# Substitutions in a minibinder against a Curtobacterium TetR family transcriptional regulator

Target sequence: MTSQTAAEEEGPRTRAVNGAITALHDGGVTRFTLDIAAGHAGMAAEAVREFFPTDGALLAATVERWTQAISAQLVPLIAEKGTVAYLHALMAAHAEEPALMELLAYSLASAADPTVDGADYYRSAYRQFRESIFNGLVADVRDGREPATMDPVRGARQLLALYDGLRLQALLTATRMW

Starting binder sequence: METEEEKTRDLAKKLFRFLLFANGDDYDEESREDFLRFAKRFLPFFVDDPDAVIDAFREIWKEED

Predicted structure:
């Protein structure tokens, strides 16, 4: 029996990223190397480098997968309970993942330099996040989850400033939450 | 050591700066109330008494006017 018939098999790119998540849980971003992630994935480092030439490229893909895994479970809350409820759940879920919070802080600092691996991804992801919040608030006003008097353009700016500002406070104090 | 009252006022000042960052000086009473409604949802992650922070924010707002 082949390994494919015994269990659903992940592709090697996905295995490498999952190995990186495990490495980050075990040792954090400060001890992270591609070689450690390859070990957790059961892959030769050379095989991982075929997909991700640098530690930074692997970390960017890991941010993408890890944040998407969490947000995909929570995105339905936007239509069910509203955009603020979604962000509340997202903040709570991120607070339960200290390794991801550490990685996100590292990635934010890296994105300030546009030449760093993953900087384009981080900037694009934030732009898409902003658009999702705006579109969510438009729907919230339409569907009565937010007051009819709330302007979604101003509301999105306020909500994002609040959300980002509070998360920055948590990150700067090296606490998950107060 | 920072007291609970000092922590409450400090957080209220940060919220006021977040609002100014988002809207600059182009805001009104409705946008302030929307902001405070949003803020109250998240404040329990950070403080035991969100209403004390909201009250402190309103005091700061009056001082800046």
């Amino acid at each position: 029996m082949t390994s494919q018939t015994a269990a659903e098999e992940e592709g090697p790119r996905t295995r490498a990223v999952n190995g990186a998540i495990t490495a980050l849980h075990d040792g954090g971003v400060t001890r992270f190397t591609l070689d450690i992630a390859a070990g957790h994935a059961g892959m030769a480092a050379e095989a991982v480098r075929e997909f991700f030439p640098t530690d930074g490229a692997l970390l960017a893909a890991t941010v993408e997968r890890w944040t998407q895994a969490i947000s995909a479970q929570l995105v339905p809350l936007i239509a069910e309970k509203g955009t603020v409820a979604y962000l509340h759940a997202l903040m709570a879920a991120h607070a339960e993942e200290p390794a991801l919070m550490e990685l996100l802080a590292y990635s934010l600092a890296s994105a300030a330099d546009p030449t760093v691996d993953g900087a384009d991804y981080y900037r694009s992801a934030y732009r898409q996040f902003r658009e999702s919040i705006f579109n969510g608030l438009v729907a919230d006003v339409r569907d009565g989850r937010e007051p009819a008097t709330m302007d979604p353009v101003r509301g999105a700016r306020q909500l994002l400033a609040l959300y980002d500002g509070l998360r920055l406070q948590a990150l700067l104090t090296a606490t998950r939450m107060w | 050591m920072e007291t609970e009252e000092e922590k409450t006022r400090d957080l209220a000042k940060k919220l006021f700066r977040f609002l100014l960052f988002a809207n600059g000086d182009d805001y009104d009473e409705e946008s302030r109330e929307d902001f405070l409604r949003f803020a109250k949802r998240f404040l329990p992650f950070f403080v035991d008494d969100p209403d004390a922070v909201i009250d402190a924010f309103r005091e700061i707002w009056k001082e800046e006017d």

All structures and outcomes described here were predicted rather than measured and may not reflect real binding.

## F35L + R37Q + F46A

Computed against the starting design, the first baseline, F35L + R37Q + F46A was strongly negative for binding. The variant could not be placed reliably on the target. In the baseline, binder F35 lay against target Q158 and L162, binder R37 formed a salt bridge with target E146, and binder F46 covered target M91, L166 and M177. Losing aromatic surface and a charge together may have been too costly.

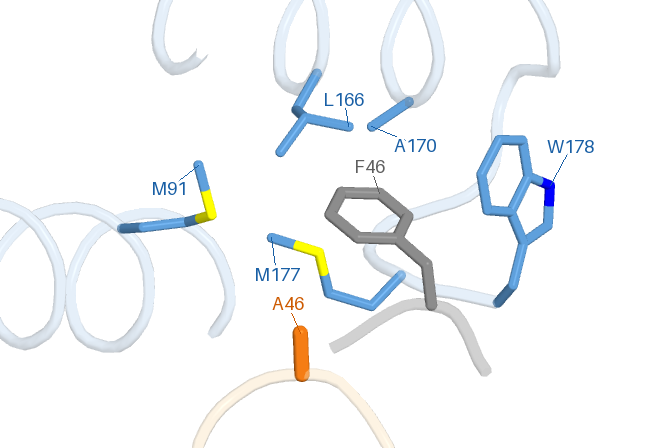
F46A is overlaid on the baseline pose near target M91, L166 and M177, with the old side chain gray, the new one orange and target residues blue. Here and below, any dashes link polar atoms that lie close in one sampled model; some don't hold up in repeat predictions, and the text doesn't count them.

## F18L + R37K + A39L

Variant F18L + R37K + A39L had much lower predicted affinity than the baseline. No dependable pose emerged. Binder F18 had rested on target L162, G165 and L166, and binder A39 on target L162. Lysine kept the charge at position 37, so the loss may reflect its shorter reach or a poor fit of either leucine.

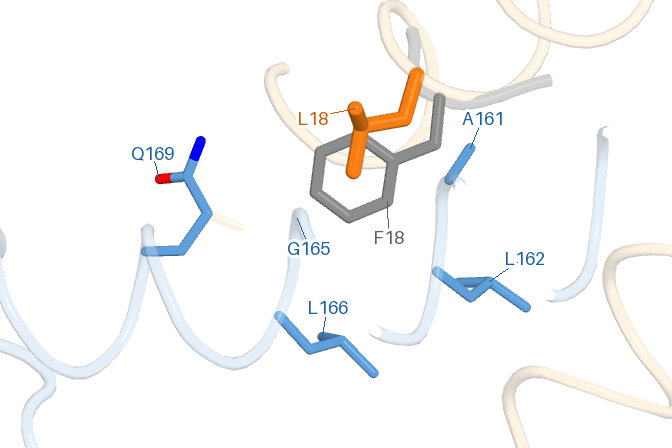
F18L is shown beside target L162, G165 and L166.

## F45H + F46I

With F45H + F46I, modelled binding appeared greatly diminished. The binder's placement became uncertain. Its adjacent phenylalanines had covered target H88, M91, A92, L166 and M177, a largely nonpolar surface that a polar histidine and a smaller, branched isoleucine may have matched poorly.

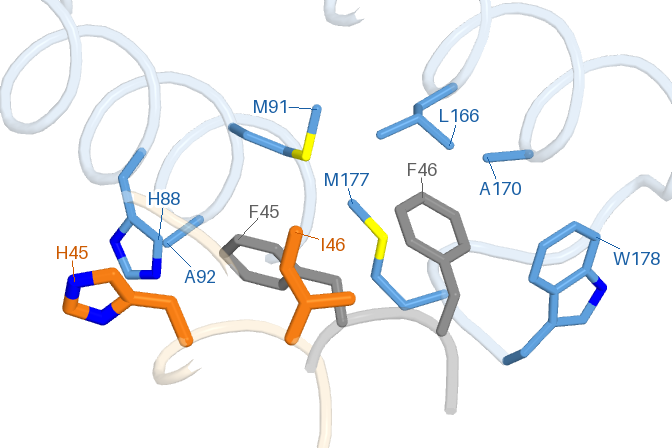
F45H + F46I is overlaid on the baseline pose near target H88, M91, A92 and L166.

## L19F + Y27L + F42H

The L19F + Y27L + F42H variant was predicted to bind far less strongly than the baseline. It gave no trustworthy pose. Binder L19 had contacted target Q158, and binder Y27 had only grazed target R154. Binder F42, however, had filled a hydrophobic pocket including target V84, L87, M91, L159 and L162, making burial of a polar histidine a plausible cause.

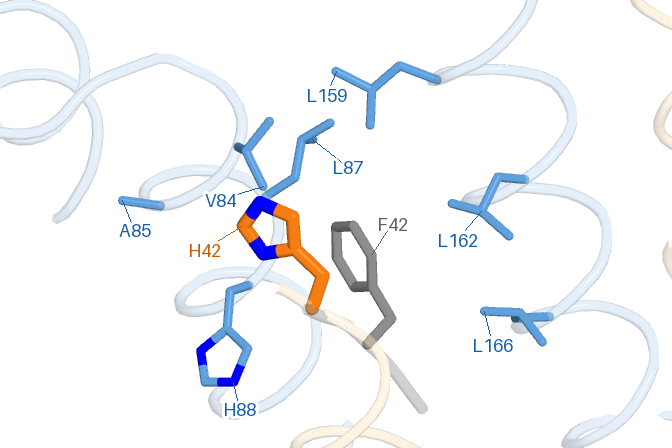
F42H is overlaid on the baseline pose among target V84, L87, L159 and L162.

## E30S + S31T + F35L

Checked in silico, E30S + S31T + F35L looked like a major downgrade. The complex could not be modelled with confidence. Binder E30 had made no consistent contact, whereas S31 had a backbone hydrogen bond with target Q158. Branching at position 31 or loss of the neighbouring F35 ring could have disturbed the fit around that glutamine.

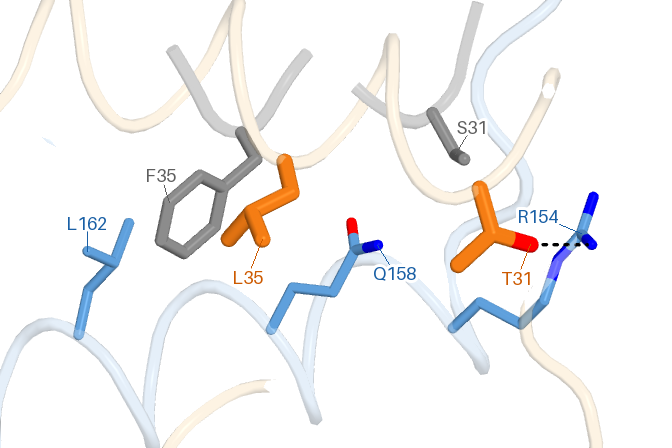
S31T + F35L is shown near target R154, Q158 and L162.

## S31A + F42L

Computed against the baseline, S31A + F42L was positive for binding. Binder A31 kept the backbone hydrogen bond with target Q158 and added contact with target R154. Binder L42 reached less of the pocket than phenylalanine but retained target M91, L159 and L162. Elsewhere, binder F35 gained a backbone hydrogen bond with target Q158, and binder F38 and F46 reached target L137 and R167, respectively. Smaller nonpolar side chains may have let the helix settle better. Both substitutions were carried forward.

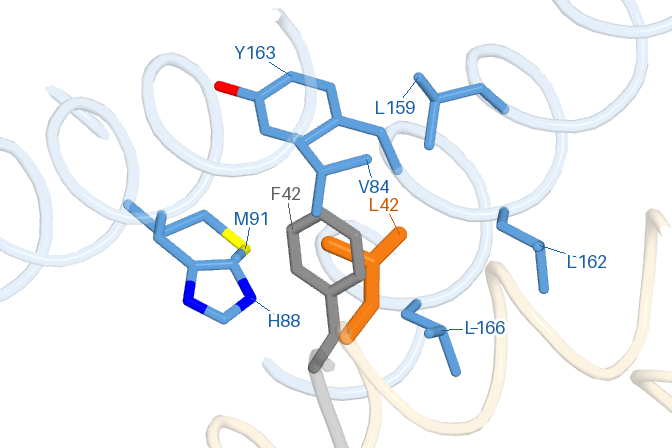
F42L is shown among target M91, L159 and L162.

## F35Y + A39W + L42Y

Predicted affinity was much lower for F35Y + A39W + L42Y than for the baseline. Binder Y35 lost target L162, which the bulky W39 now touched, and binder Y42 left target M91 and L162 and hydrogen-bonded to target E146. The pose shifted, separating binder K14 from target Q169. The added bulk and hydroxyl groups probably did not fit the original arrangement.

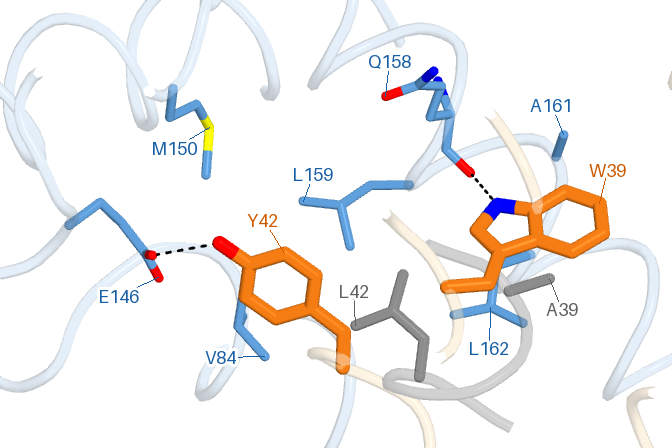
A39W + L42Y is shown near target E146, M150, Q158 and L162, with the old binder overlaid on the new pose.

## E30K + F45V + F46Y

In the presence of E30K + F45V + F46Y, predicted binding appeared enhanced. Binder K30 gave up the glutamate's hydrogen bond to target T149. Binder V45 retained target M91 and A92 and exchanged W178 for H88, while binder Y46 kept an aromatic ring against target M91, L166, R167 and A170. Binder L42 gained target V84, L87 and H88, suggesting better seating of this end of the helix. This variant became the baseline.

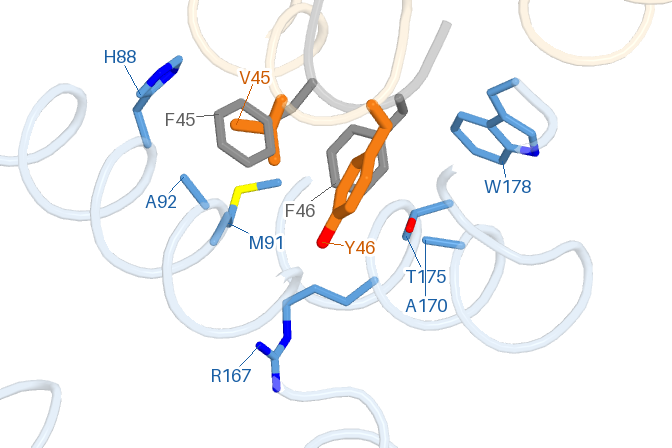
F45V + F46Y is shown beside target H88, M91, A92, R167 and A170.

## K7R + K14N

The K7R + K14N variant was expected to bind about as strongly as the baseline. Neither residue at binder position 7 engaged the target consistently. Binder N14 preserved the lysine's contact and hydrogen bond with target Q169, suggesting that a neutral amide sufficed. The baseline was retained.

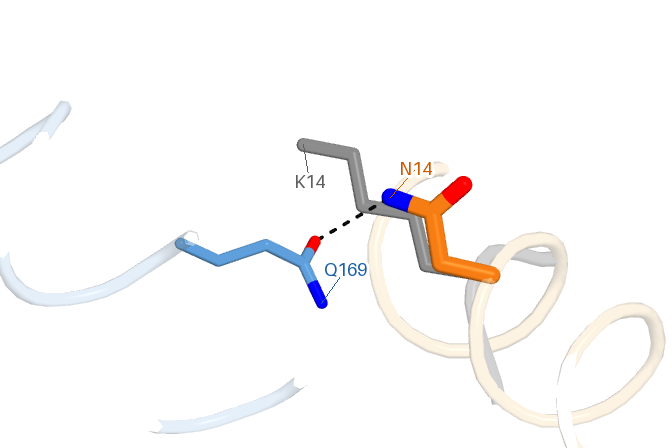
K14N is shown beside target Q169.

## K14N + L19F + D65N

In silico, K14N + L19F + D65N looked like an upgrade. Binder N14 kept the hydrogen bond to target Q169 but lost the packing against it. Binder F19, like leucine, only brushed target Q158, and position 65 stayed free of steady contacts. The contacts did not explain the gain. All three substitutions were carried forward.

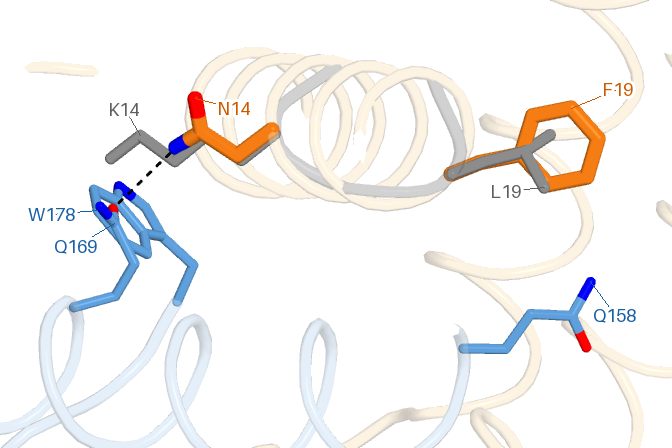
K14N + L19F is shown with target Q158, Q169 and W178.

## E2D + D34N + F35A

The computed effect of E2D + D34N + F35A on binding was strongly negative. Binder position 2 remained away from the interface. Binder N34 traded the salt bridge with target R154 for a hydrogen bond with target Q158, and binder A35 scarcely reached target Q158 and L162. A new salt bridge from binder D26 to target R154 apparently could not offset the lost ring and charge.

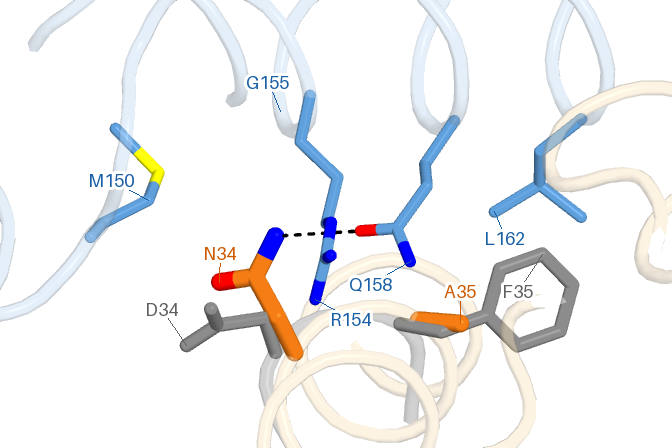
D34N + F35A is shown near target M150, R154, Q158 and L162.

## F18Y + L43K + V45I

Variant F18Y + L43K + V45I had far lower modelled affinity than the baseline. Binder Y18 added hydrogen bonds to target Q169 and the G165 backbone. However, binder K43 lost the leucine's contact with target L166, binder I45 moved from target H88, M91 and A92 to A170, and binder Y46 lost target M91. Disrupted nonpolar packing may have outweighed the new bonds.

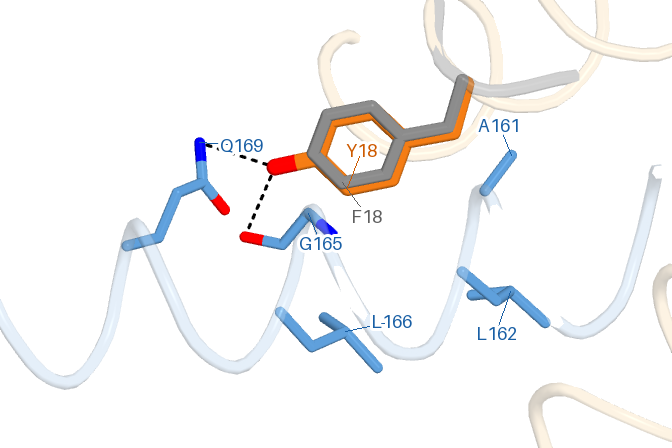
F18Y is shown beside target A161, G165 and Q169.

## L11N + F18M + F35K

With L11N + F18M + F35K, predicted binding appeared sharply diminished. Binder N11 kept little of the leucine's contact with target W178, binder M18 no longer held target A161 and G165, and binder K35 lost target L162. Binder N14 and A22 also disengaged. Flexible or polar side chains seemed poor replacements at these hydrophobic contacts.

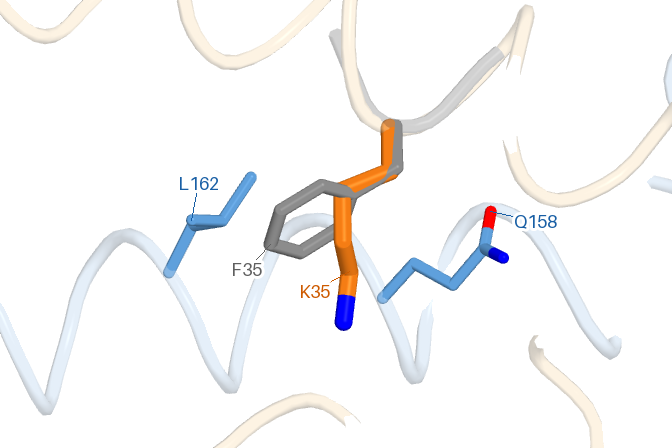
F35K is shown near target Q158 and L162.

## L11Q + A22K + D34E

The L11Q + A22K + D34E variant was predicted to bind much more weakly than the baseline. Binder Q11 still touched target W178, but binder K22 lost the alanine's contacts with target R157 and Q158. Binder E34 kept target M150 but not the salt bridge to R154, and binder N14 and N23 lost hydrogen bonds. A long, positive side chain near target R157 may have pushed the first helix away.

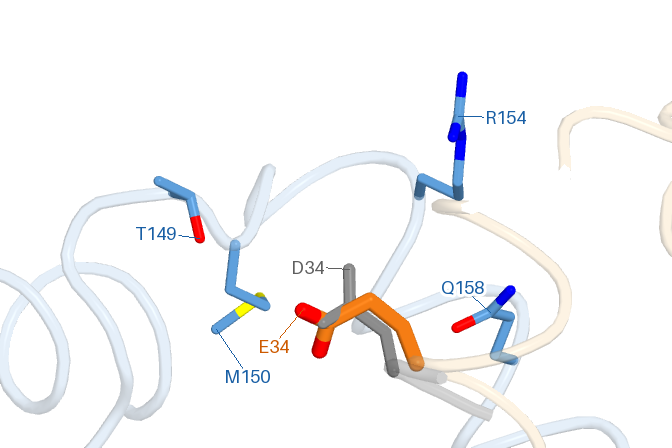
D34E is shown near target M150 and R154.

## F19K + A22R + L42Q

Checked in silico, F19K + A22R + L42Q looked like a severe downgrade. No reliable pose was obtained. Binder F19 had been marginal to the interface, but A22 had sat against target R157 and Q158, and L42 against target V84, L87, H88 and M91. Crowding or charge repulsion at position 22 and a polar amide in the pocket were both plausible causes.

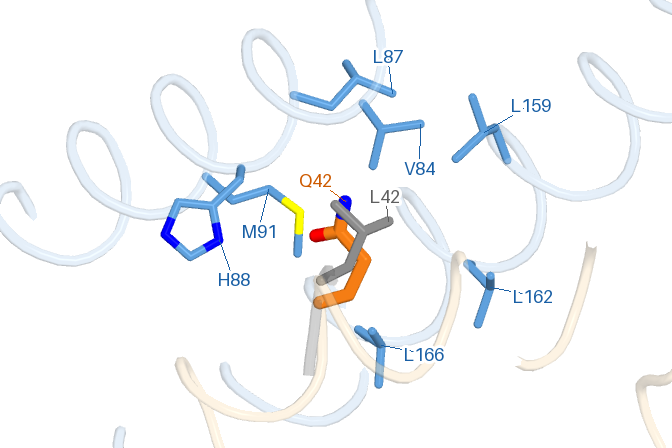
L42Q is overlaid on the baseline pose among target V84, L87, H88 and M91.

## L42F + V45P

Computed against the baseline, L42F + V45P was negative for binding. Binder F42 reached more of the pocket, adding target L159, L162, Y163 and L166. Binder P45, however, lost target M91 and A92 and only skimmed H88, while binder Y46 lost target L166. Proline may have distorted the helix end, although its effect was not separated from that of phenylalanine.

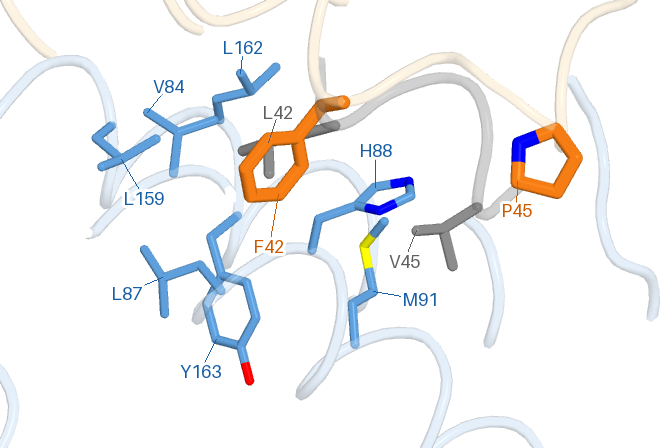
L42F + V45P is shown near target V84, H88, M91 and L162.

## F18Y + L42H

Predicted affinity for F18Y + L42H was far below that of the baseline. Binder Y18 again hydrogen-bonded to target G165 and Q169, and binder H42 kept the leucine's neighbours while adding hydrogen bonding to the target backbone at V84 and H88. Binder V45 lost target H88, and binder Y46 lost target R167. The new bonds may not have repaid the cost of burying polar groups.

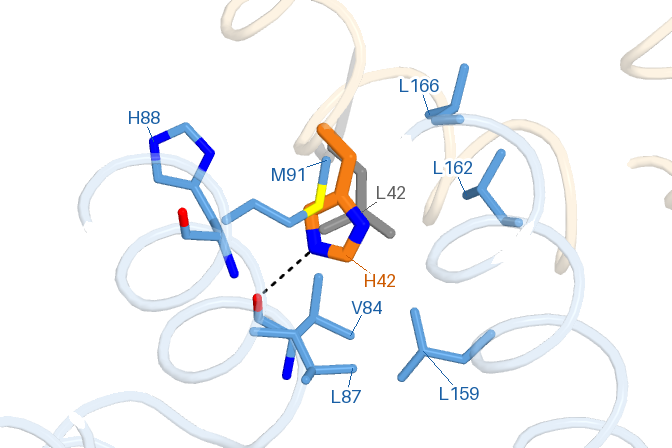
L42H is shown among target V84, L87, H88 and M91.

## Final design and target preferences

The best design carried K14N + L19F + E30K + S31A + F42L + F45V + F46Y + D65N. It had a confidently modelled interface and was predicted to bind far better than the starting design.

Final binder sequence: METEEEKTRDLAKNLFRFFLFANGDDYDEKAREDFLRFAKRLLPVYVDDPDAVIDAFREIWKEEN

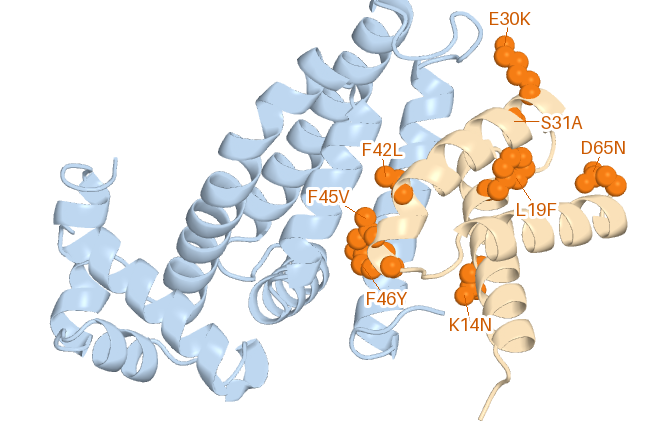
The final complex is shown with the target pale blue, the binder pale orange and side chains that differ from the start as orange spheres.

Because substitutions were made in groups, preferences at individual positions remain inferences. The predictions favored a hydrophobic face on the binder's second helix: phenylalanine at 35 against target Q158 and L162, the unvaried F38 against target V84 and L159, and leucine at 42 against target V84, L87, H88 and M91. Nearby, they favored leucine at 43, valine at 45 and an aromatic ring at 46 over target M91 and L166. On the first helix, they favored L11 against target W178 and F18 over target A161 and G165. Small alanines suited binder positions 22, 31 and 39.

At the polar rim, the favored design paired binder D28 and D34 with target R154, binder R37 and R41 with target E146, and the amides of binder N14 and N23 with target Q169 and Q158, respectively.

The predictions disfavored variants that replaced binder F18 or F35, put polar groups at 42, enlarged 22 or 39, introduced proline at 45 or removed the ring at 46. Overall, they favored well-fitted nonpolar packing over extra hydrogen bonds in the hydrophobic centre of the interface.